# Shaping a nanobody against an Hpt domain

A lone histidine sits on the helical face of our target, an Hpt domain-containing protein from Alphaproteobacteria. Hpt domains typically use a histidine to relay phosphoryl groups.

Target sequence: MIDWSRVIELRAEVGAEDFDEVIELFLEEVGEVIDRLQQGPDPENLEQDLHFLKGSALSLGFKTFSVLCQDGERKSAQGLAETVNVEQIVTEFDASKTVFLSEVKQRIAA

Starting nanobody: QVQLVETGGGLVQPGGSLRLSCAASGFTGGFIFMGWARQVPGKGLEWVSYILLRRYIYYQSSVKGRFTISRDNAKSTVYLQMNSLKPEDTAVYYCAREDVYEDSDGEPSLVDYWGQGTQVTVSS

The two are predicted to dock like this:
Amino acid sequence: MIDWSRVIELRAEVGAEDFDEVIELFLEEVGEVIDRLQQGPDPENLEQDLHFLKGSALSLGFKTFSVLCQDGERKSAQGLAETVNVEQIVTEFDASKTVFLSEVKQRIAA
Amino acid sequence: QVQLVETGGGLVQPGGSLRLSCAASGFTGGFIFMGWARQVPGKGLEWVSYILLRRYIYYQSSVKGRFTISRDNAKSTVYLQMNSLKPEDTAVYYCAREDVYEDSDGEPSLVDYWGQGTQVTVSS
């Protein structure tokens, strides 16, 4: 679900003092896109939204979520945007976010 | 295919200004990380400034207040405005971008892309 080695690498890259701010910005920016998808995905923008979610998620170690976004991005690029399971993407984001927030302090202390 | 092209380097006197540009082409969508590193003679590669996600901006302490990073998403370009240049700013400046590619197993993976570098020389 979460690639904790990547999370530790990100923290080293931005610095421990800025890590919490980066996490908050990541969750806010990704959350805005997720909220838009829940309200009704726009087929013309879905590929771009899923590309952003994929990259942002992978950057923060949300591996399972990033794979779902890649699958949705592929479908959207093929003209099959209506087959994208947006509920599954949203559900996985919420699950990944919950695990991340509950475990991050323990994981980065190692 | 994908390409980062740096421009704007050159020779300038101390106290002068240069604007570096990094044009990205062949990428699908916006960047997650993009910015500038430099190779100072006799030192290793160091980050100068970058944009992470949409809003986080980093400046190295030695350049803060003198350098400004900016972006023009319509042109897929990131800029570094360098003011009040000093001899210690002399370096090769590299544009860097982190993006996602599909690996051989079909899974998303992060990769760093680097430009060719542009020489900035600050000398009397």
């Amino acid at each position: 679900m979460i690639d904790w080695s990547r999370v530790i690498e990100l923290r080293a890259e931005v610095g421990a003092e800025d890590f919490d701010e980066v996490i908050e910005l990541f969750l806010e920016e990704v959350g805005e896109v997720i909220d838009r998808l829940q309200q009704g995905p726009d087929p013309e923008n879905l590929e771009q939204d899923l590309h952003f979610l994929k990259g942002s998620a992978l950057s923060l170690g949300f591996k399972t979520f990033s794979v779902l976004c890649q699958d949705g991005e592929r479908k959207s690029a093929q003209g099959l945007a209506e087959t994208v399971n947006v509920e599954q993407i949203v559900t996985e984001f919420d699950a990944s976010k919950t695990v991340f927030l509950s475990e991050v302090k323990q994981r980065i202390a190692a | 295919q994908v390409q980062l092209v740096e421009t704007g380097g050159g020779l300038v006197q101390p106290g002068g200004s240069l604007r570096l540009s990094c044009a990205a082409s062949g990428f699908t969508g916006g960047f997650i990380f993009m910015g500038w590193a430099r190779q100072v003679p006799g030192k290793g590669l160091e980050w100068v400034s970058y944009i992470l996600l949409r809003r986080y901006i980093y400046y190295q302490s030695s350049v803060k207040g003198r350098f400004t990073i900016s972006r023009d998403n319509a042109k897929s370009t990131v800029y570094l405005q360098m003011n009040s240049l000093k001899p210690e700013d002399t370096a090769v400046y590299y544009c860097a971008r982190e993006d996602v590619y599909e690996d051989s197993d079909g899974e998303p993976s992060l990769v760093d892309y680097w430009g060719q570098g542009t020489q900035v020389t600050v000398s009397s």

Every structure and binding outcome here is computed, not measured. Numbering runs sequentially along each chain, and residues belong to the nanobody unless marked as the target's.

Initially, CDR1 meets that histidine, target H51. CDR2 covers the helix around target F26 and E29, while CDR3 reaches from target R6 across to Q70.

## R55→F + P108→A

What happens when CDR2 loses a charge and CDR3 a proline?

Prediction: The design binds more weakly in silico, so the start remains the running best. Phenylalanine cannot keep R55's salt bridges to target E28 and E29. Alanine only skims the patch where P108 rests against target K54, S66, V67 and Q70. Either loss could matter.

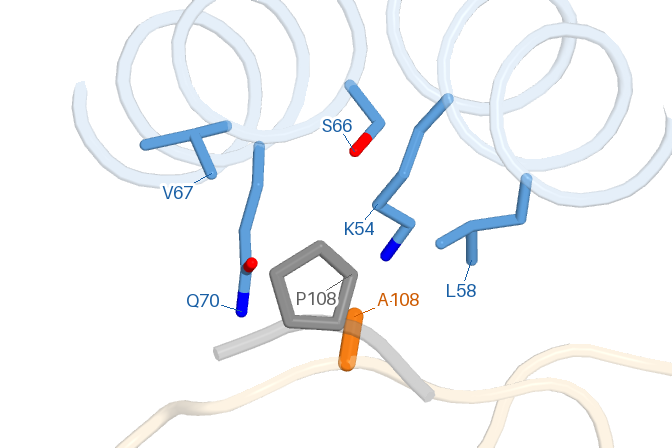
P108→A beside target K54, S66, V67 and Q70, with the old side chain gray, the new orange and target residues blue. Dashes in these pictures mark polar contacts in a single prediction; a bond that most other predictions lack is treated as absent in the text.

## Y50→F + E98→T + S109→F

How does a less polar binding surface fare?

Prediction: It ranks far lower. Threonine cannot reproduce E98's salt bridge from CDR3 to target R6, but the design has no reliable pose, leaving the cause uncertain.

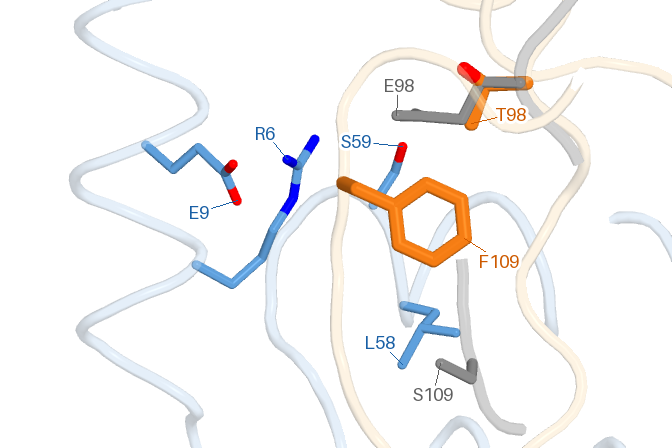
S109→F and E98→T, overlaid on the earlier pose, near target R6, E9, L58 and S59.

## G30→S + I32→V + D112→W

Suppose two modest CDR1 swaps accompany a tryptophan in CDR3?

Prediction: The predicted effect is positive, giving a new running best. S30 brushes target H51 and F52, while V32 keeps target G55 but releases S56. W112 grazes target E13, where aspartate has no lasting contact. Removing an acid near that glutamate may help, though these faint contacts explain little.

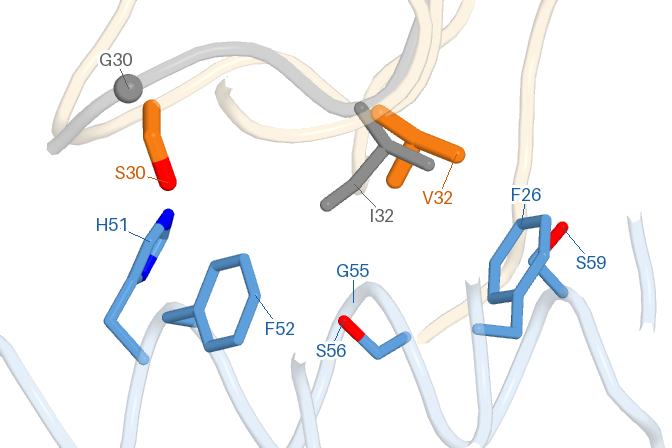
I32→V and G30→S near target H51, F52, G55 and S56.

## S30→A + Y50→R + S109→A

What if two serines shrink and CDR2 gains an arginine?

Prediction: This design underperforms in silico. R50 gains a hydrogen bond to the backbone of target E13. However, A30 loses touch with the target, and R54 loses its backbone hydrogen bond to target E29 and its packing against target F52. The losses may outweigh the gain.

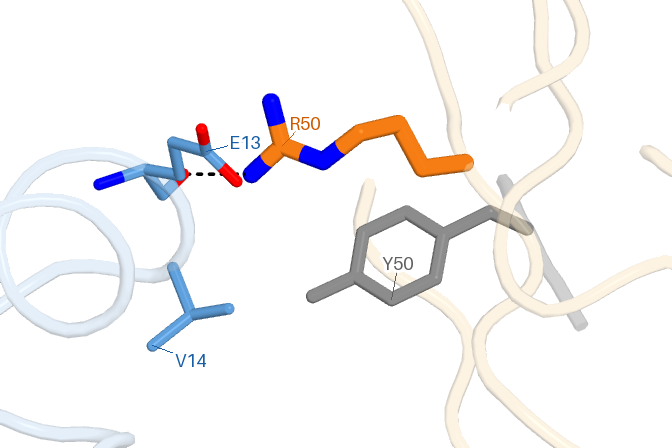
Y50→R beside target E13 and V14.

## G29→S + F33→W + E98→L

What comes of a serine and a larger ring in CDR1, with one less acid in CDR3?

Prediction: The design is predicted to bind more tightly and becomes the running best. W33 lies against target E13 and V14, whereas phenylalanine has no steady contact. L98 gives up the salt bridge to target R6 but removes a negative charge near target E13. Added packing and reduced repulsion are both plausible reasons.

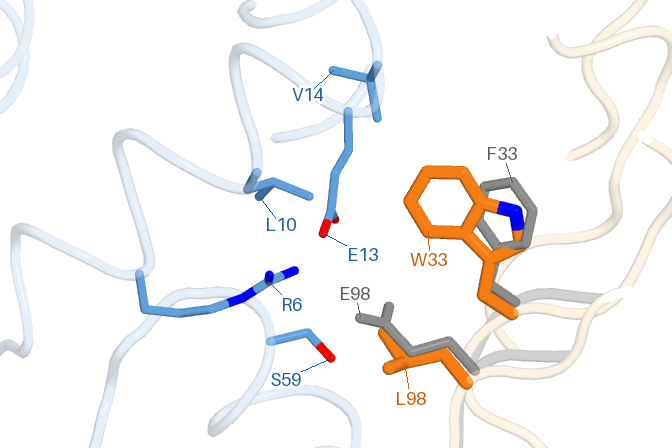
E98→L and F33→W among target R6, E13, V14 and S59.

## R54→P + V111→G + W112→R

What follows when arginine leaves CDR2 and appears in CDR3 beside a glycine?

Prediction: The result is a far poorer predicted binder. Proline, which has no backbone NH, loses R54's hydrogen bond to target E29. R112 trades tryptophan's packing and hydrogen bond at target E13 for salt bridges to target E9 and E13, but approaches the positive target R6. New salt bridges need not mean a net gain.

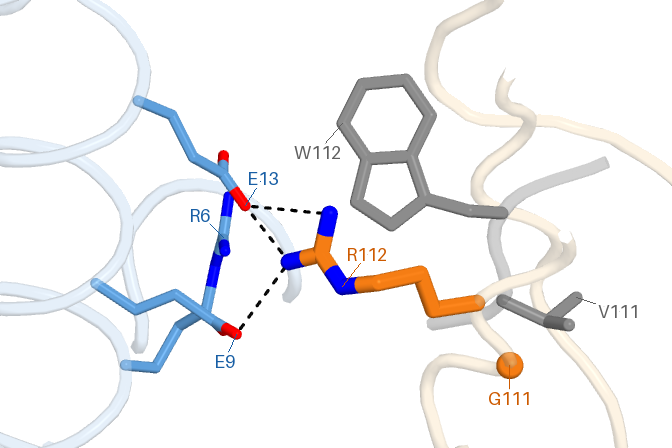
W112→R and V111→G near target R6, E9 and E13.

## V32→I + R54→P + Y56→F

How does the same proline fare alongside conservative swaps?

Prediction: It ranks lower than the running best. I32 still meets target G55, and F56 keeps tyrosine's contacts while adding target D18. P54 again lacks the hydrogen bond to target E29, and neighbouring L53 loses target F26 and E29, suggesting a disturbed CDR2.

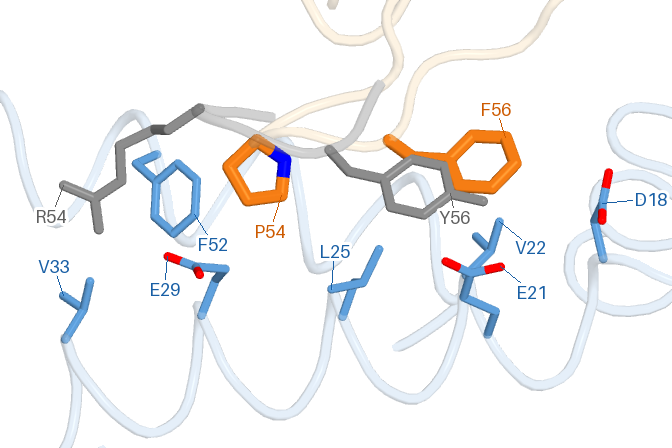
Y56→F and R54→P with target D18, V22, L25, E29 and F52.

## L53→V + R54→Y + S109→D

And if CDR2 takes valine and tyrosine while CDR3 takes an acid?

Prediction: Weaker binding is expected. The shorter V53 retains target E29 and F52 but no longer reaches F26 or S56. Y54 loses arginine's backbone hydrogen bond and its packing on target F52, so an available NH is apparently not enough.

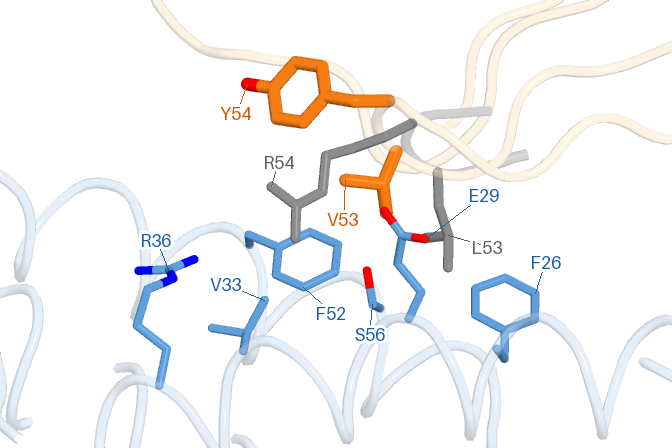
L53→V and R54→Y among target F26, E29, F52 and S56.

## R55→S + E107→D + S109→I

Does it matter if two charged side chains give way to shorter ones and a serine grows?

Prediction: The ranking is essentially unchanged, and the running best stays. Salt bridges from R55 to target E32 and from E107 to target K63 disappear. They may be dispensable, or new packing may compensate, with V32 meeting target F26 and L110 meeting target S59.

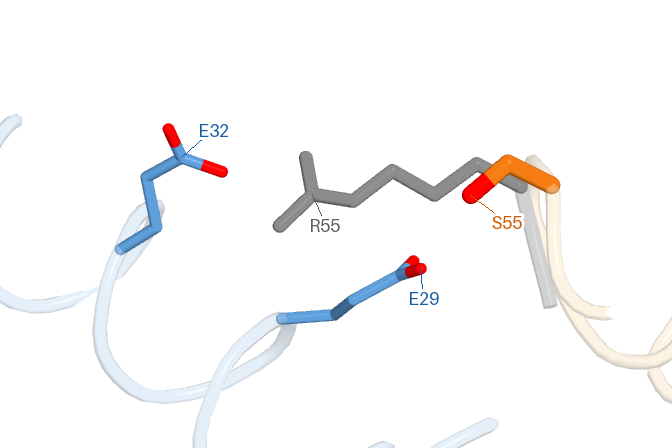
R55→S beside target E29 and E32.

## R55→K + G106→Q + L110→D

What do lysine in CDR2 and two polar swaps in CDR3 bring?

Prediction: The predicted effect is strongly negative, and no dependable pose emerges. In the running best, G106's backbone hydrogen-bonds to target Q70 and R74, and L110 nestles against target R6 and L58. Aspartate would plausibly suit that leucine poorly, but no swap is isolated.

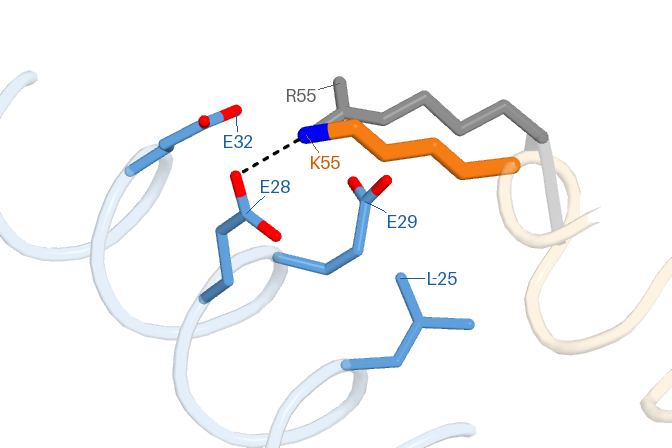
R55→K with target L25, E28, E29 and E32.

## L53→V + L110→Y + W112→E

Suppose one leucine shrinks, another turns aromatic, and tryptophan becomes an acid?

Prediction: This design ranks far lower. It cannot be placed reliably, so we can only reason from the old contacts. All three replaced residues lie against the target, and E112 would probably face the like charge of target E13.

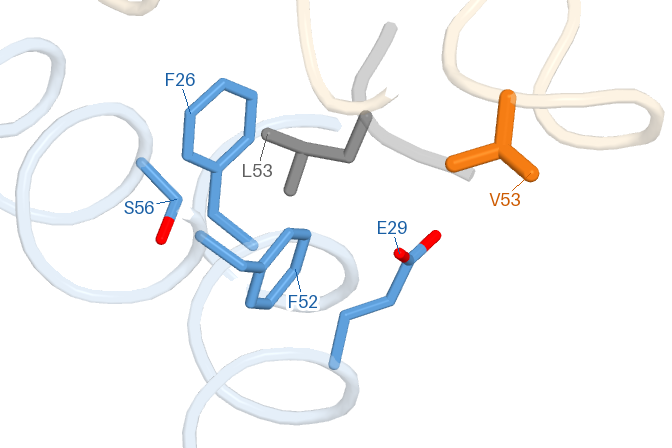
L53→V, overlaid on the earlier pose, near target F26, E29, F52 and S56.

## F31→P + P108→M

What happens when CDR1 gains a proline and CDR3 loses one?

Prediction: The design outperforms the running best in silico and replaces it. Flexible, nonpolar M108 covers proline's patch and extends to target L58. Position 31 has no steady contact before or after, but proline may shape the loop, since S30 gains a backbone hydrogen bond to target H51. E102 also gains a salt bridge to target K54.

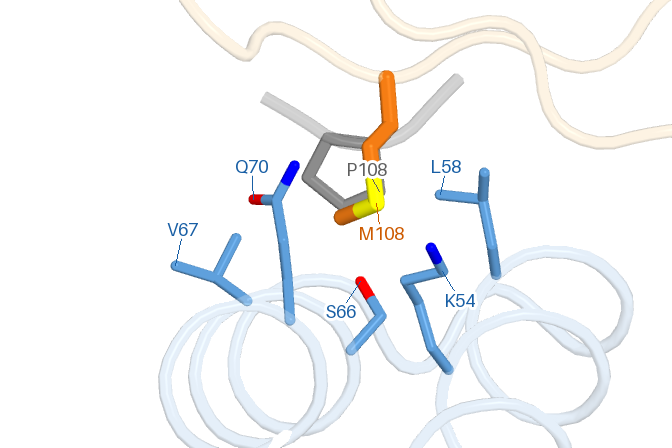
P108→M among target K54, L58, S66, V67 and Q70.

## S109→M + L110→Y + W112→R

How does the end of CDR3 respond to three swaps together?

Prediction: Much weaker binding is predicted, with no trustworthy pose. Tyrosine may not fit leucine's place against target R6 and L58, and arginine removes the ring lying on target E13. Neither explanation can be confirmed here.

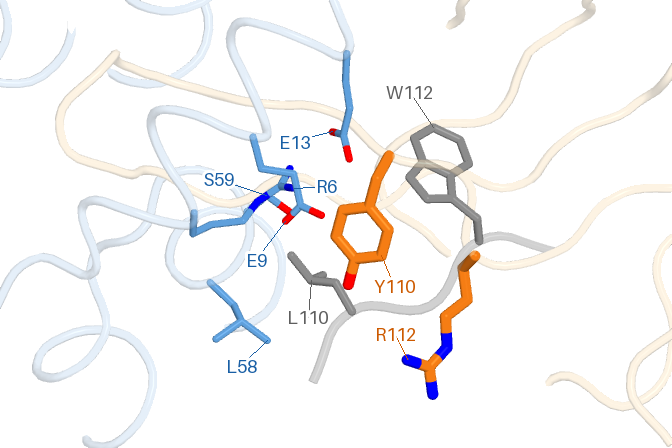
L110→Y and W112→R, overlaid on the earlier pose, near target R6, E13 and L58.

## R55→N + W112→R

What if R112 comes with an asparagine in CDR2 instead?

Prediction: It underperforms heavily in silico. R112 forms a salt bridge to target E13 but lacks tryptophan's packing. N55 loses the backbone hydrogen bond to target E29 and the salt bridge to target E32. Every design replacing W112 falls far behind, suggesting that its ring matters, though it never changes alone.

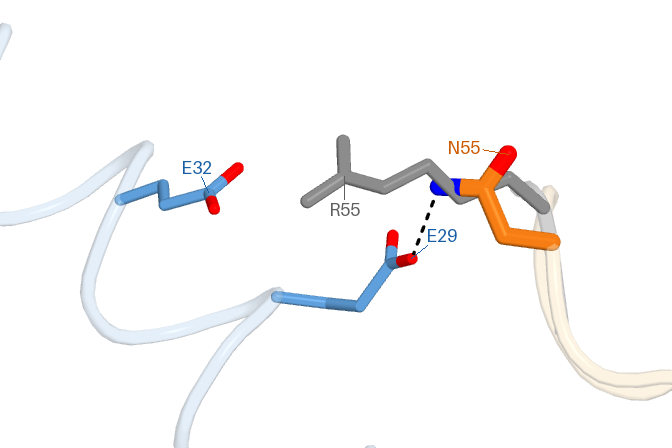
R55→N beside target E29 and E32.

## S29→G + Y58→F + M108→P

What results from restoring two starting residues and removing a hydroxyl?

Prediction: This is a poorer predicted binder. Positions 29 and 58 keep their light contacts with target H51 and D18, respectively. P108 holds target L58 and Q70 but loses K54, S66 and V67, a plausible source of the drop.

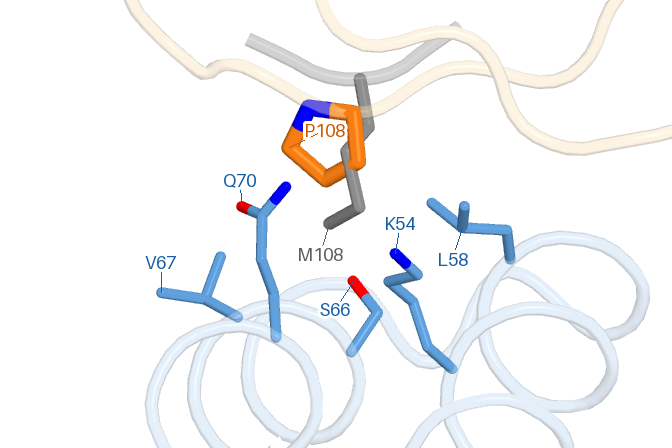
M108→P among target K54, L58, S66, V67 and Q70.

## R54→K + M108→P + S109→T

And when that proline comes with two like-for-like swaps?

Prediction: The design ranks lower. K54 and T109 preserve their predecessors' contacts, while P108 loses target L58 and S66. That points toward methionine's reach, although both designs restoring proline also lose S30's hydrogen bond to target H51.

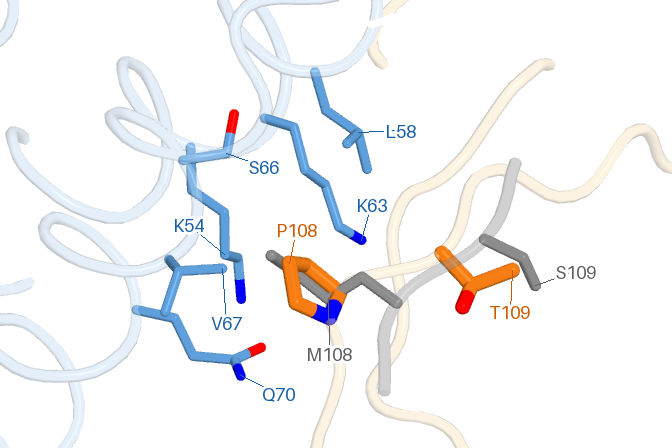
M108→P and S109→T near target K54, L58, S66, V67 and Q70.

## What does this target want?

The overall best carries G29→S + G30→S + F31→P + I32→V + F33→W + E98→L + P108→M + D112→W. It ranks far higher than the start, with a confidently predicted interface.

Final sequence: QVQLVETGGGLVQPGGSLRLSCAASGFTSSPVWMGWARQVPGKGLEWVSYILLRRYIYYQSSVKGRFTISRDNAKSTVYLQMNSLKPEDTAVYYCARLDVYEDSDGEMSLVWYWGQGTQVTVSS

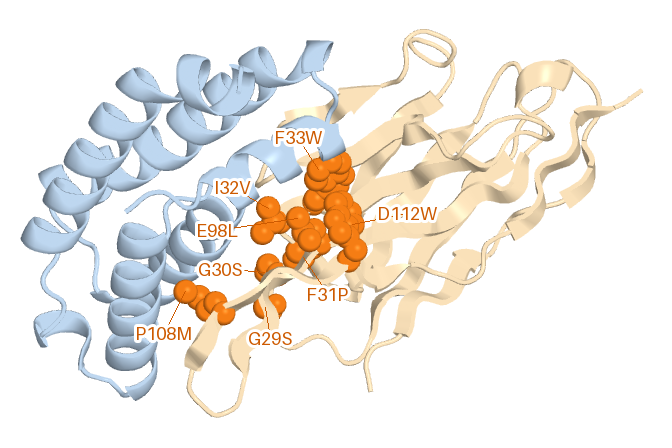
The final complex, with the target pale blue, the nanobody pale orange and side chains differing from the start as orange spheres.

The predictions favor broad packing against these helices, though every lesson comes from grouped swaps. Tryptophans at 33 and 112 suit the surface around target E13, with an uncharged residue at 98. Methionine at 108 and leucine at 110 supply nonpolar contact around target L58.

In CDR2, they favor leucine at 53 against target F26 and F52, and a backbone at 54 and 55 that hydrogen-bonds to target E29. The small S30 and G106 add backbone hydrogen bonds to target H51 and Q70.

They disfavor proline at 54, shorter side chains at 53 or 108, aspartate or tyrosine at 110, and a charge at 112, even one that makes a salt bridge.